# A nanobody on a helix-turn-helix regulator, one mutant at a time

An arginine stands at the middle of this site, its long, charged side chain next to a lysine and within reach of two different loops of the binder. Its greasy part can take a hydrophobic neighbor, while its charge calls for something polar. The target is a helix-turn-helix transcriptional regulator from Pseudomonadota, a family best known for binding DNA. The binder is a nanobody. Every structure and every outcome here was computed by a prediction model; no assay has tested any of it.

Target sequence: MQAQRVVAHNLRKLRVKRGISQEALAVDADIDRTYVSRLERGLENPTVAVLERLAGALSAQITDFFVRPRSGEKFPEPLRGGRKPSR

Starting nanobody: QVQLQESGGGLVQAGGSLRLSCAASGSPFSLYAMGWYRQAPGKQREFVAISLTVRTRYAGSVKGRFTISRDNAKNTVYLQMNSLEPEDTAVYYCNVLTGFDDYWGQGTQVTVSA

This is the structural model for those sequences.
């Protein structure tokens, strides 16, 4: 399982559950809005410091970003290109 | 586990004010998202307001009339409701989010007479 996708998934869930836009979250966490968007698409590897600012803005805990999906939820296979031999 | 007890509902004339309170017991809630929802008879529960660490958010229909606030020392969240209208008549529910989980109070009735 790819950790960046777990974080992206949980970030979006926490934000949507609290009803705030990516722009509002970016302002509140002092993070670039484009970076928030890329985080939610699994395109960024955030630092612990960035996760801490996001958790604070969401009234959540940093550990919430690492909660595994419930039974039956699935994530795309990790490392598709990096793990498969060239053909 | 979080338990929530709402109070402060009642009957009020249009144009009047009420202040709702919700006392939380259990874990410290200074890091929790706390909010208010309401449900009128025959309608779905709808969002009213939420208090986050650095931001408050309101439903459009109550913005400018309602104010959410909190007293972390008392584990209590408030909803100050001004300029009440008959359309605000509903059962008001306190809500707390801990991570992804919702906790709900039992509700307090607010009735606004014309």
């Amino acid at each position: 399982m790819q950790a960046q996708r777990v974080v992206a998934h949980n970030l979006r869930k926490l934000r949507v559950k609290r009803g705030i836009s990516q722009e509002a979250l970016a302002v509140d966490a002092d993070i670039d809005r484009t970076y928030v968007s890329r985080l939610e698409r699994g395109l960024e590897n955030p630092t612990v410091a960035v996760l801490e600012r996001l958790a604070g803005a969401l009234s959540a805990q940093i550990t919430d970003f690492f909660v595994r999906p419930r039974s039956g939820e699935k994530f795309p296979e990790p490392l598709r290109g990096g793990r498969k031999p060239s053909r | 586990q979080v338990q929530l007890q709402e109070s402060g509902g009642g009957l009020v004339q249009a144009g009047g004010s009420l202040r709702l309170s919700c006392a939380a017991s259990g874990s410290p809630f200074s890091l929790y998202a706390m909010g208010w929802y309401r449900q009128a008879p025959g309608k779905q529960r709808e969002f009213v307001a939420i208090s986050l660490t650095v931001r408050t958010r309101y439903a459009g229909s109550v913005k400018g009339r309602f104010t959410i606030s909190r007293d972390n020392a008392k584990n209590t969240v408030y909803l100050q409701m001004n300029s009440l209208e008959p359309e605000d008549t509903a059962v008001y529910y306190c809500n707390v989010l801990t991570g992804f989980d919702d906790y709900w109070g039992q509700g307090t009735q607010v009735t606004v007479s014309a």

Residues are numbered sequentially along each chain, so the nanobody numbers follow no antibody scheme.

The arginine is the target's Arg18, and the lysine is Lys17. In the starting model, the binder's Leu52 and Leu97 both rested against Arg18. Arg55 of the binder formed a salt bridge with the target's Asp28, and Asp102 formed one with Lys17. Phe100 filled a pocket lined by the target's Asn10, Lys13, Leu14, Asp64 and Val67.

## 1. Methionine in place of Val54

Val54 sits in CDR2, where it lay against the target's Asp28. Methionine there was computed to be favorable, a plain improvement over the start, and this mutant became the current lead. Met54 still lay against Asp28. The longer side chain may simply cover more surface, though the contacts themselves look much the same.

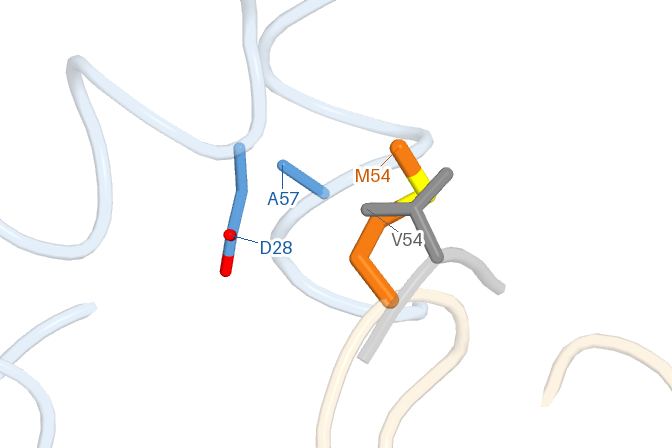
Methionine in place of Val54, with the old side chain in gray, the new one in orange, and the target's Asp28 and Ala57 in blue. Dashes in these pictures mark polar contacts in a single prediction; the text follows the consensus of the predictions, so the two can differ.

## 2. Arginine in place of Leu52, tyrosine in place of Arg57, aspartate in place of Phe100

Leu52 touched the target's Arg18 and Ile20. Arg57, also in CDR2, hydrogen-bonded through its side chain to the backbone of Arg18 and Gly19 and lay against Gly19 and Ile20. Phe100, in CDR3, filled its pocket. The triple mutant was predicted to bind far more weakly than the current lead and was dropped. The model gave no placement it trusted, so the new contacts can't be read. One likely problem is charge: Arg52 would face the target's own Arg18.

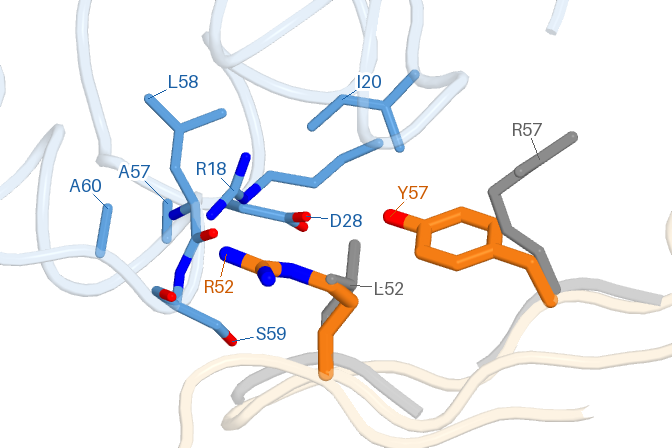
Arginine in place of Leu52 and tyrosine in place of Arg57, laid onto the earlier design's position, near the target's Arg18, Ile20 and Ser59.

## 3. Isoleucine in place of Leu52, leucine in place of Arg57

These two CDR2 residues both met the target around Arg18 and Ile20, Leu52 by hydrophobic contact and Arg57 with added hydrogen bonds to backbone. The double mutant was expected to reduce affinity, and the lead stayed as it was. Ile52 kept its two neighbors and added Leu58, while Leu57 kept Gly19 and Ile20 but lost the hydrogen bonds. The binder also shifted, bringing Thr53 against Gly56. The contacts don't show which substitution was the costly one.

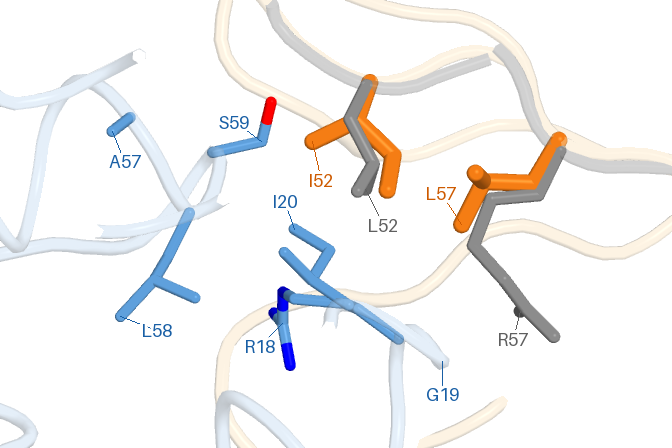
Isoleucine in place of Leu52 and leucine in place of Arg57, with the old binder laid onto the new position, near the target's Arg18, Gly19 and Ile20.

## 4. Phenylalanine in place of Leu52

Here Leu52 changed alone, from a branched aliphatic side chain to a larger aromatic one. The model called it a predicted loss, plain but not drastic, and leucine stayed in the lead. Phe52 touched the same two target residues, Arg18 and Ile20, so the contacts don't explain the result. The flat ring may fit less comfortably in a space that suited leucine.

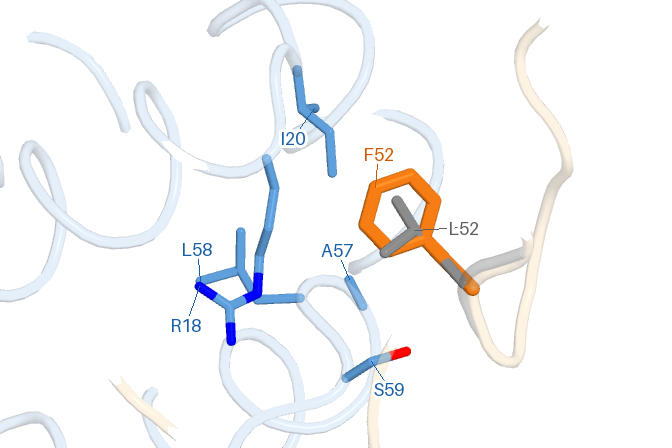
Phenylalanine in place of Leu52, beside the target's Arg18, Ile20 and Leu58.

## 5. Glutamate in place of Gly99, tyrosine in place of Phe100

Gly99 has no side chain, and its backbone hydrogen-bonded to the target's Arg18. Next to it, Phe100 occupied the pocket. With both changed, the mutant was computed to be strongly unfavorable, and it was set aside. No reliable arrangement emerged, so neither new side chain can be assigned a contact. Glutamate adds both bulk and charge where there had been neither, which may be part of the trouble.

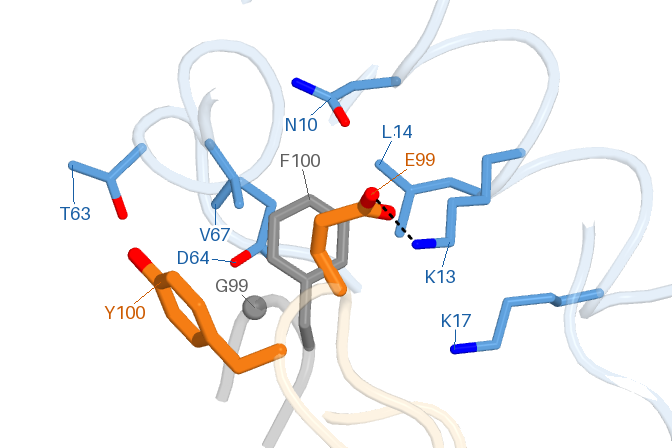
Glutamate in place of Gly99 and tyrosine in place of Phe100, near the target's Lys13, Leu14, Asp64 and Val67.

## 6. Alanine in place of Phe100

This mutant cut Phe100 back to a single methyl group, leaving the rest of the lead intact. Predicted affinity was about the same, and the lead kept its phenylalanine. Ala100 touched only Lys13, and the binder's Ile50 picked up a contact with Arg18. So much lost contact would normally suggest a penalty, and the contacts don't explain why none appeared.

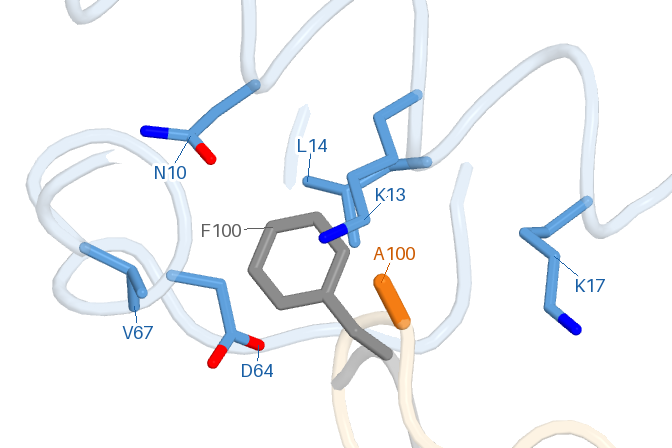
Alanine in place of Phe100, in the pocket formed by the target's Asn10, Lys13, Leu14, Asp64 and Val67.

## 7. Phenylalanine in place of Arg57, serine in place of Asp102

Arg57 held the backbone of Arg18 and Gly19, and Asp102, in CDR3, paired its negative charge with the target's Lys17. The double mutant was predicted to bind far more weakly, so both original residues stayed. Phe57 moved onto Ile20, Ala24 and Pro85, and Ser102 only grazed Lys17. The binder shifted: Leu52 left Arg18 for Ser59, and Arg55 lost Ala24, while Phe47 met Arg83 and Met54 met Gly56. Losing the charge pair with Lys17 probably hurt, though the two substitutions can't be separated.

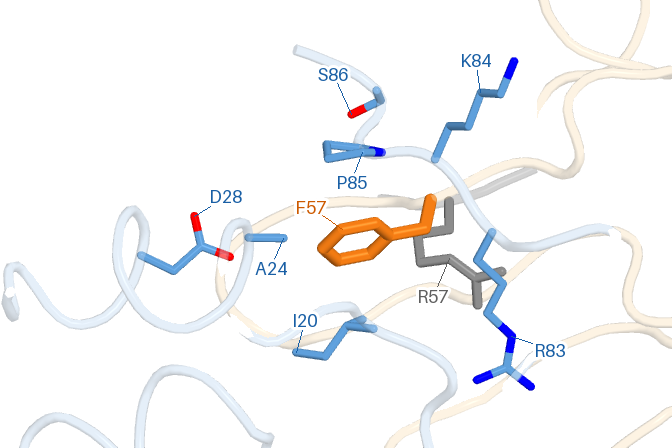
Phenylalanine in place of Arg57, near the target's Ile20, Ala24, Arg83 and Pro85.

## 8. Glutamine in place of Phe100, valine in place of Asp102

Phe100 was again the pocket residue, and Asp102 the partner of Lys17. This pair was expected to reduce affinity, a plain loss, and the lead was unchanged. Gln100 did find polar partners: its side chain hydrogen-bonded to Asn10, Lys13 and the backbone of Asp64, and it also touched Leu14. Val102 merely rested on Lys17. An uncharged side chain cannot replace a salt bridge, which may be why the new hydrogen bonds didn't make up the difference.

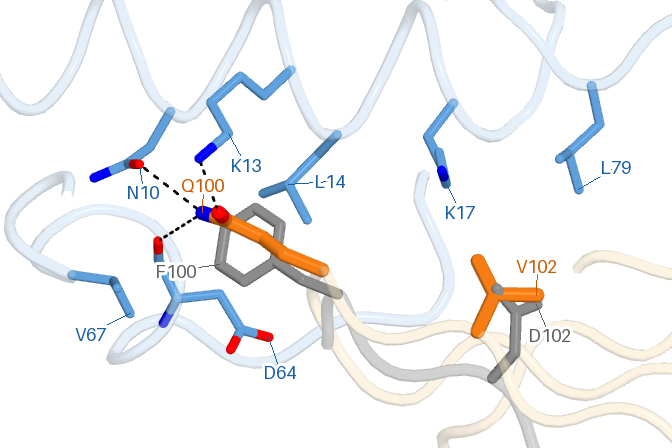
Glutamine in place of Phe100 and valine in place of Asp102, near the target's Asn10, Lys13, Lys17 and Asp64.

## 9. Asparagine in place of Gly99

Gly99 was changed alone this time, putting a modest polar side chain where the glycine backbone had hydrogen-bonded to Arg18. The outcome was a large predicted loss, and glycine stayed. Asn99 formed a side-chain hydrogen bond to the target's Asp64, but the backbone bond to Arg18 was gone. There may be little room for any side chain here.

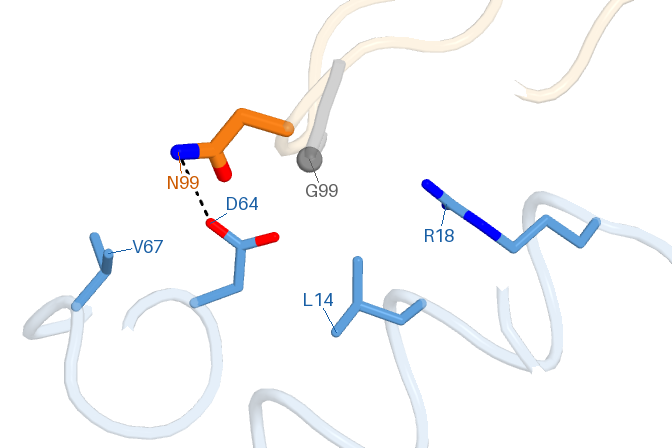
Asparagine in place of Gly99, near the target's Leu14, Arg18 and Asp64.

## 10. Glycine in place of Arg55, isoleucine in place of Arg57

Arg55, in CDR2, formed a salt bridge with the target's Asp28 and lay against Ala24. Arg57 bonded to the backbone of Arg18 and Gly19. Without the two arginines, the mutant was computed to be far less favorable than the lead and went no further. The model couldn't place it with confidence. Glycine cannot answer the negative charge of Asp28, a likely contributor to the loss.

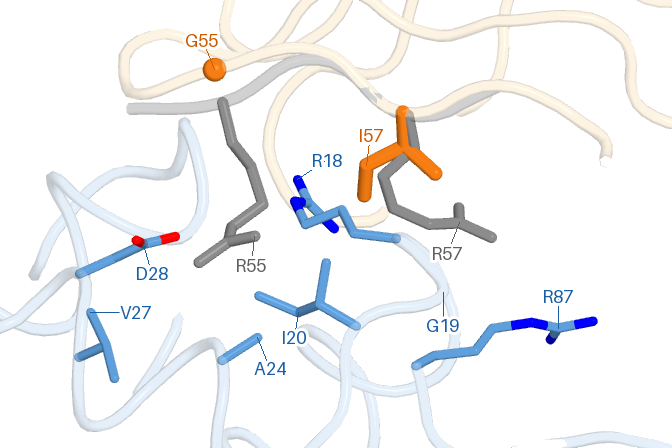
Glycine in place of Arg55 and isoleucine in place of Arg57, laid onto the earlier design's position, near the target's Gly19, Ile20, Ala24 and Asp28.

## 11. Isoleucine in place of Leu31

Leu31 lies in CDR1 at the edge of the interface, where it brushed the target's Ser59, Ala60 and Gln61. Isoleucine, a close relative, left predicted affinity about where it was, and the lead kept Leu31. Ile31 settled against Gln61. Trading one hydrophobic side chain for another of the same size offers this polar neighbor little that is new.

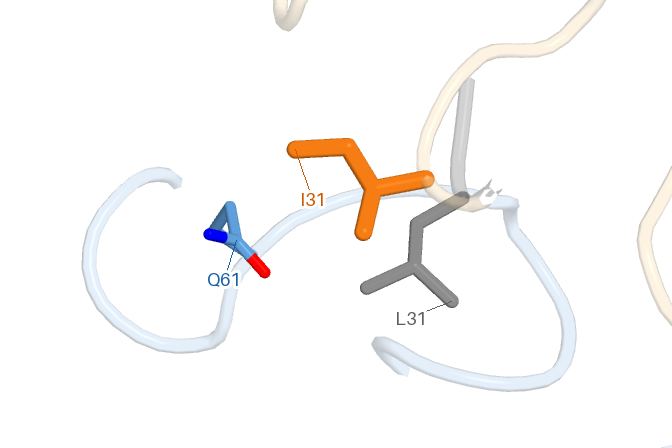
Isoleucine in place of Leu31, beside the target's Gln61.

## 12. Glutamine in place of Leu52, tyrosine in place of Thr53, tyrosine in place of Arg57

Leu52 and Arg57 had their usual contacts around Arg18, Gly19 and Ile20. Between them, Thr53 hydrogen-bonded through its side chain to the backbone of Gly56 and to Ser59, and through its own backbone to Ser59. This mutant was predicted to bind much more weakly, and none of it was kept. Its interface couldn't be resolved. Two bulky tyrosines and a polar glutamine change the size and character of this stretch at once, and the result can't be divided among them.

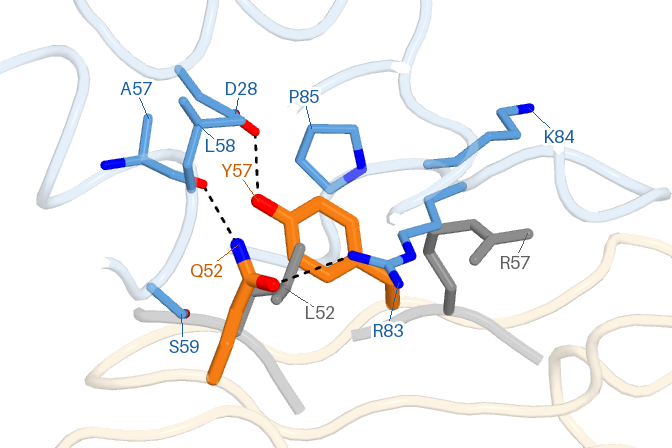
Glutamine in place of Leu52 and tyrosine in place of Arg57, near the target's Asp28, Leu58, Ser59 and Pro85.

## 13. Serine in place of Pro28, glycine in place of Leu52, serine in place of Arg55

Pro28, in CDR1, had no steady contact with the target. Leu52 covered Arg18 and Ile20, and Arg55 held Asp28. Together the three substitutions were expected to reduce affinity severely, and the lead stood. Once more there was no trustworthy placement to read. The mutant gives up a hydrophobic side chain and a positive charge, and either loss could matter.

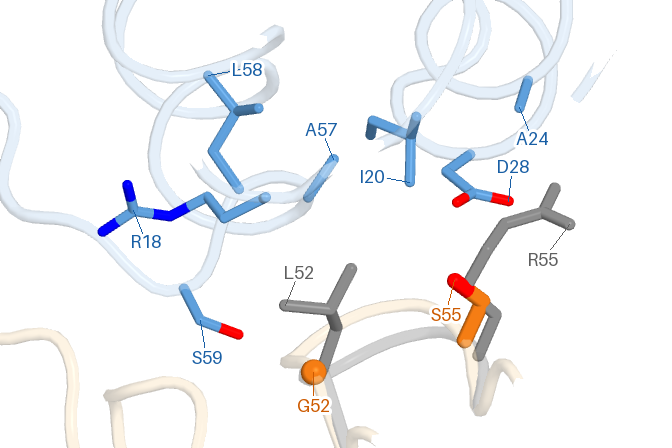
Glycine in place of Leu52 and serine in place of Arg55, laid onto the earlier design's position, near the target's Arg18, Ile20 and Asp28.

## 14. Leucine in place of Ala33, glutamine in place of Leu52, leucine in place of Arg55

Ala33, in CDR1, lightly touched Arg18 and Ser59, while Leu52 and Arg55 held the positions already described. The verdict was another large predicted loss, leaving the lead in place. The new contacts remained unclear. Leucine at 55 has no charge to offer Asp28, which may account for some of the damage.

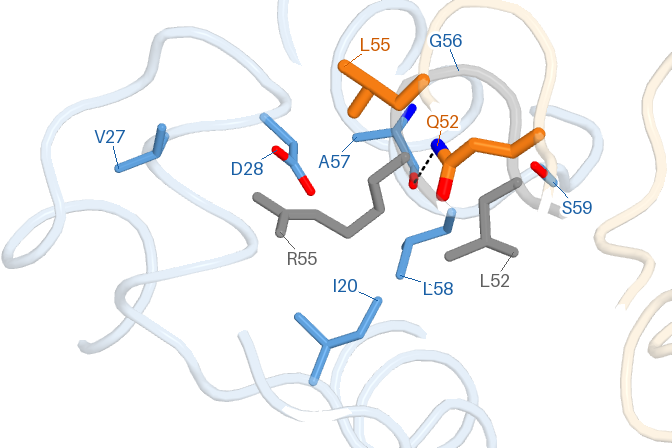
Glutamine in place of Leu52 and leucine in place of Arg55, near the target's Ile20, Asp28 and Ser59.

## 15. Serine in place of Leu31, methionine in place of Arg57, arginine in place of Thr98

Leu31 brushed Ser59, Ala60 and Gln61. Arg57 made its backbone hydrogen bonds and lay on Gly19 and Ile20. Thr98, in CDR3, had no steady target contact. This combination was predicted to bind more tightly than the lead, and all three substitutions were carried forward. Ser31 hydrogen-bonded to Gln61, Met57 kept Gly19 and Ile20 without the hydrogen bonds, and Arg98 found no steady partner. Arg55 also gained a contact with Ile20. A small polar side chain plausibly suits Gln61, but no single substitution can claim the gain.

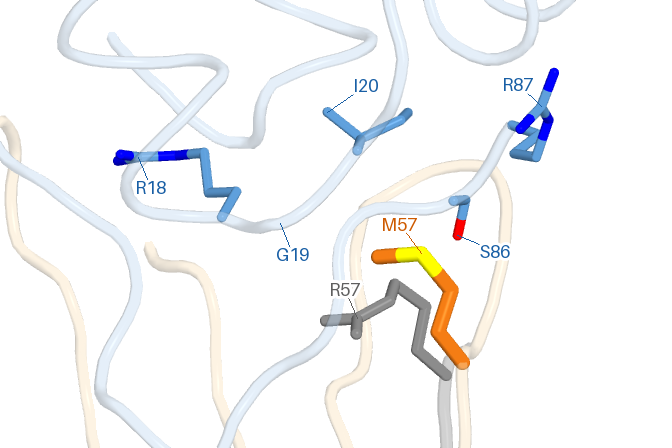
Methionine in place of Arg57, near the target's Arg18, Gly19 and Ile20.

## 16. Arginine in place of Met57, glutamate in place of Leu97

Met57 lay on Gly19 and Ile20, and Leu97, in CDR3, on Lys17 and Arg18. This mutant returned arginine to position 57 and put a negative charge at 97. It came out about level with the new lead, which was kept. Arg57 hydrogen-bonded to the backbone of Gly19, and Glu97 formed a salt bridge with Arg18. The binder shifted, though: the backbones of Gly99 and Ser59 joined, while Thr53 lost its hydrogen bonds to Ser59 and Leu52 lost Ile20. These gains and losses may roughly cancel.

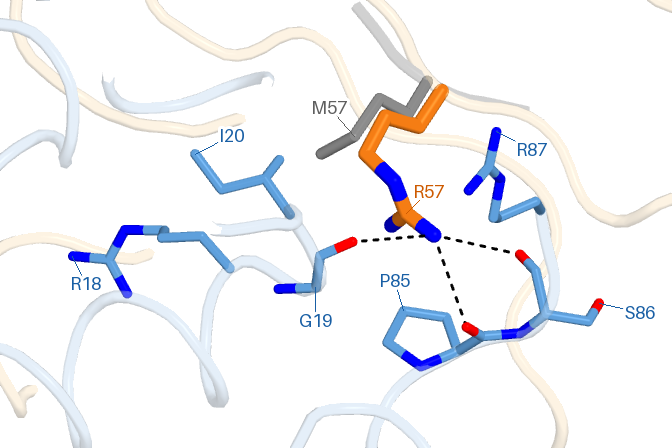
Arginine in place of Met57, near the target's Gly19, Ile20 and Pro85.

## 17. Valine in place of Phe29, serine in place of Leu97

Phe29, in CDR1, had no steady contact with the target, and Leu97 rested on Lys17 and Arg18. The double mutant brought a further predicted gain and became the lead. Val29 still touched nothing steadily, but Ser97 hydrogen-bonded to both Lys17 and Arg18. In a shifted position, the backbone of Gly99 bonded to Lys17 and to the backbone of Ser59, and Arg98 now met Gln61. Some CDR2 contacts were lost: Leu52 and Arg55 left Ile20, and Thr53's backbone let go of Ser59. A polar serine probably suits two charged neighbors, although Phe29 changed at the same time.

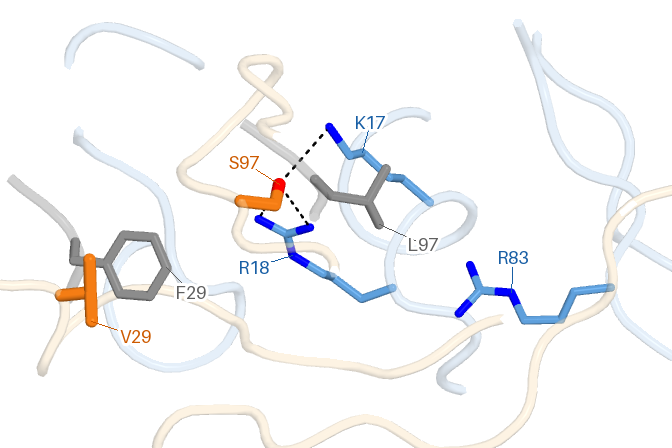
Serine in place of Leu97 and valine in place of Phe29, near the target's Lys17, Arg18 and Arg83.

## The best design

That last mutant was the best overall, and its predicted improvement over the start was large. It carries Val29, Ser31, Met54, Met57, Ser97 and Arg98.

Final nanobody: QVQLQESGGGLVQAGGSLRLSCAASGSPVSSYAMGWYRQAPGKQREFVAISLTMRTMYAGSVKGRFTISRDNAKNTVYLQMNSLEPEDTAVYYCNVSRGFDDYWGQGTQVTVSA

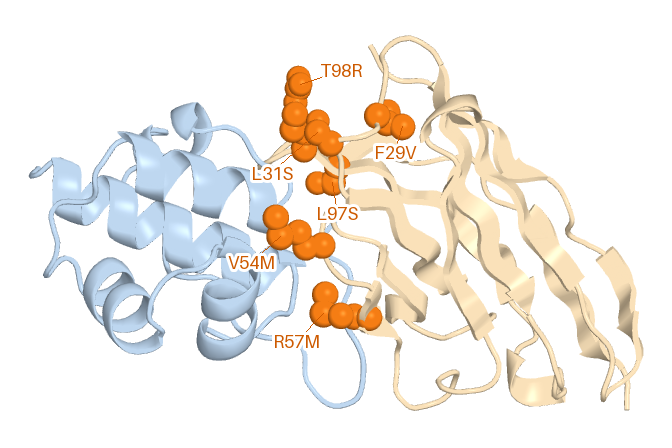
The whole final complex, with the target in pale blue, the nanobody in pale orange, and the side chains that differ from the start shown as orange spheres.

## What this target wants from a binder

The predictions favor a binder that treats the Lys17 and Arg18 surface as both charged and greasy. Keep leucine at binder position 52, against Arg18: phenylalanine alone was computed to be worse, and every other replacement came in a losing combination. Keep glycine at 99, where the backbone does the bonding. Asparagine alone brought a large predicted loss, and glutamate fared no better in company.

Charge pairs deserve respect. Arginine at 55 answers Asp28, and aspartate at 102 answers Lys17. Every mutant lacking either one was predicted to be weaker, though always with other changes present. Thr53, bonded to the backbone of Gly56, is also best left alone, on the thinner evidence of one triple mutant.

Other positions are more open. Methionine at 54 was favorable by itself. Position 57 tolerates methionine against Gly19 and Ile20, while phenylalanine, tyrosine, leucine and isoleucine appeared only in losing combinations. Serine at 97 and at 31 offers hydrogen bonds to polar neighbors, and arginine at 98 can reach Gln61, but all three arrived in groups, so their separate worth is unknown.

Phe100 is the caution. It fills its pocket handsomely, yet alanine was predicted to do about as well, so a well-filled pocket need not be where the affinity lies. Polar or charged replacements there fared worse, always alongside other changes.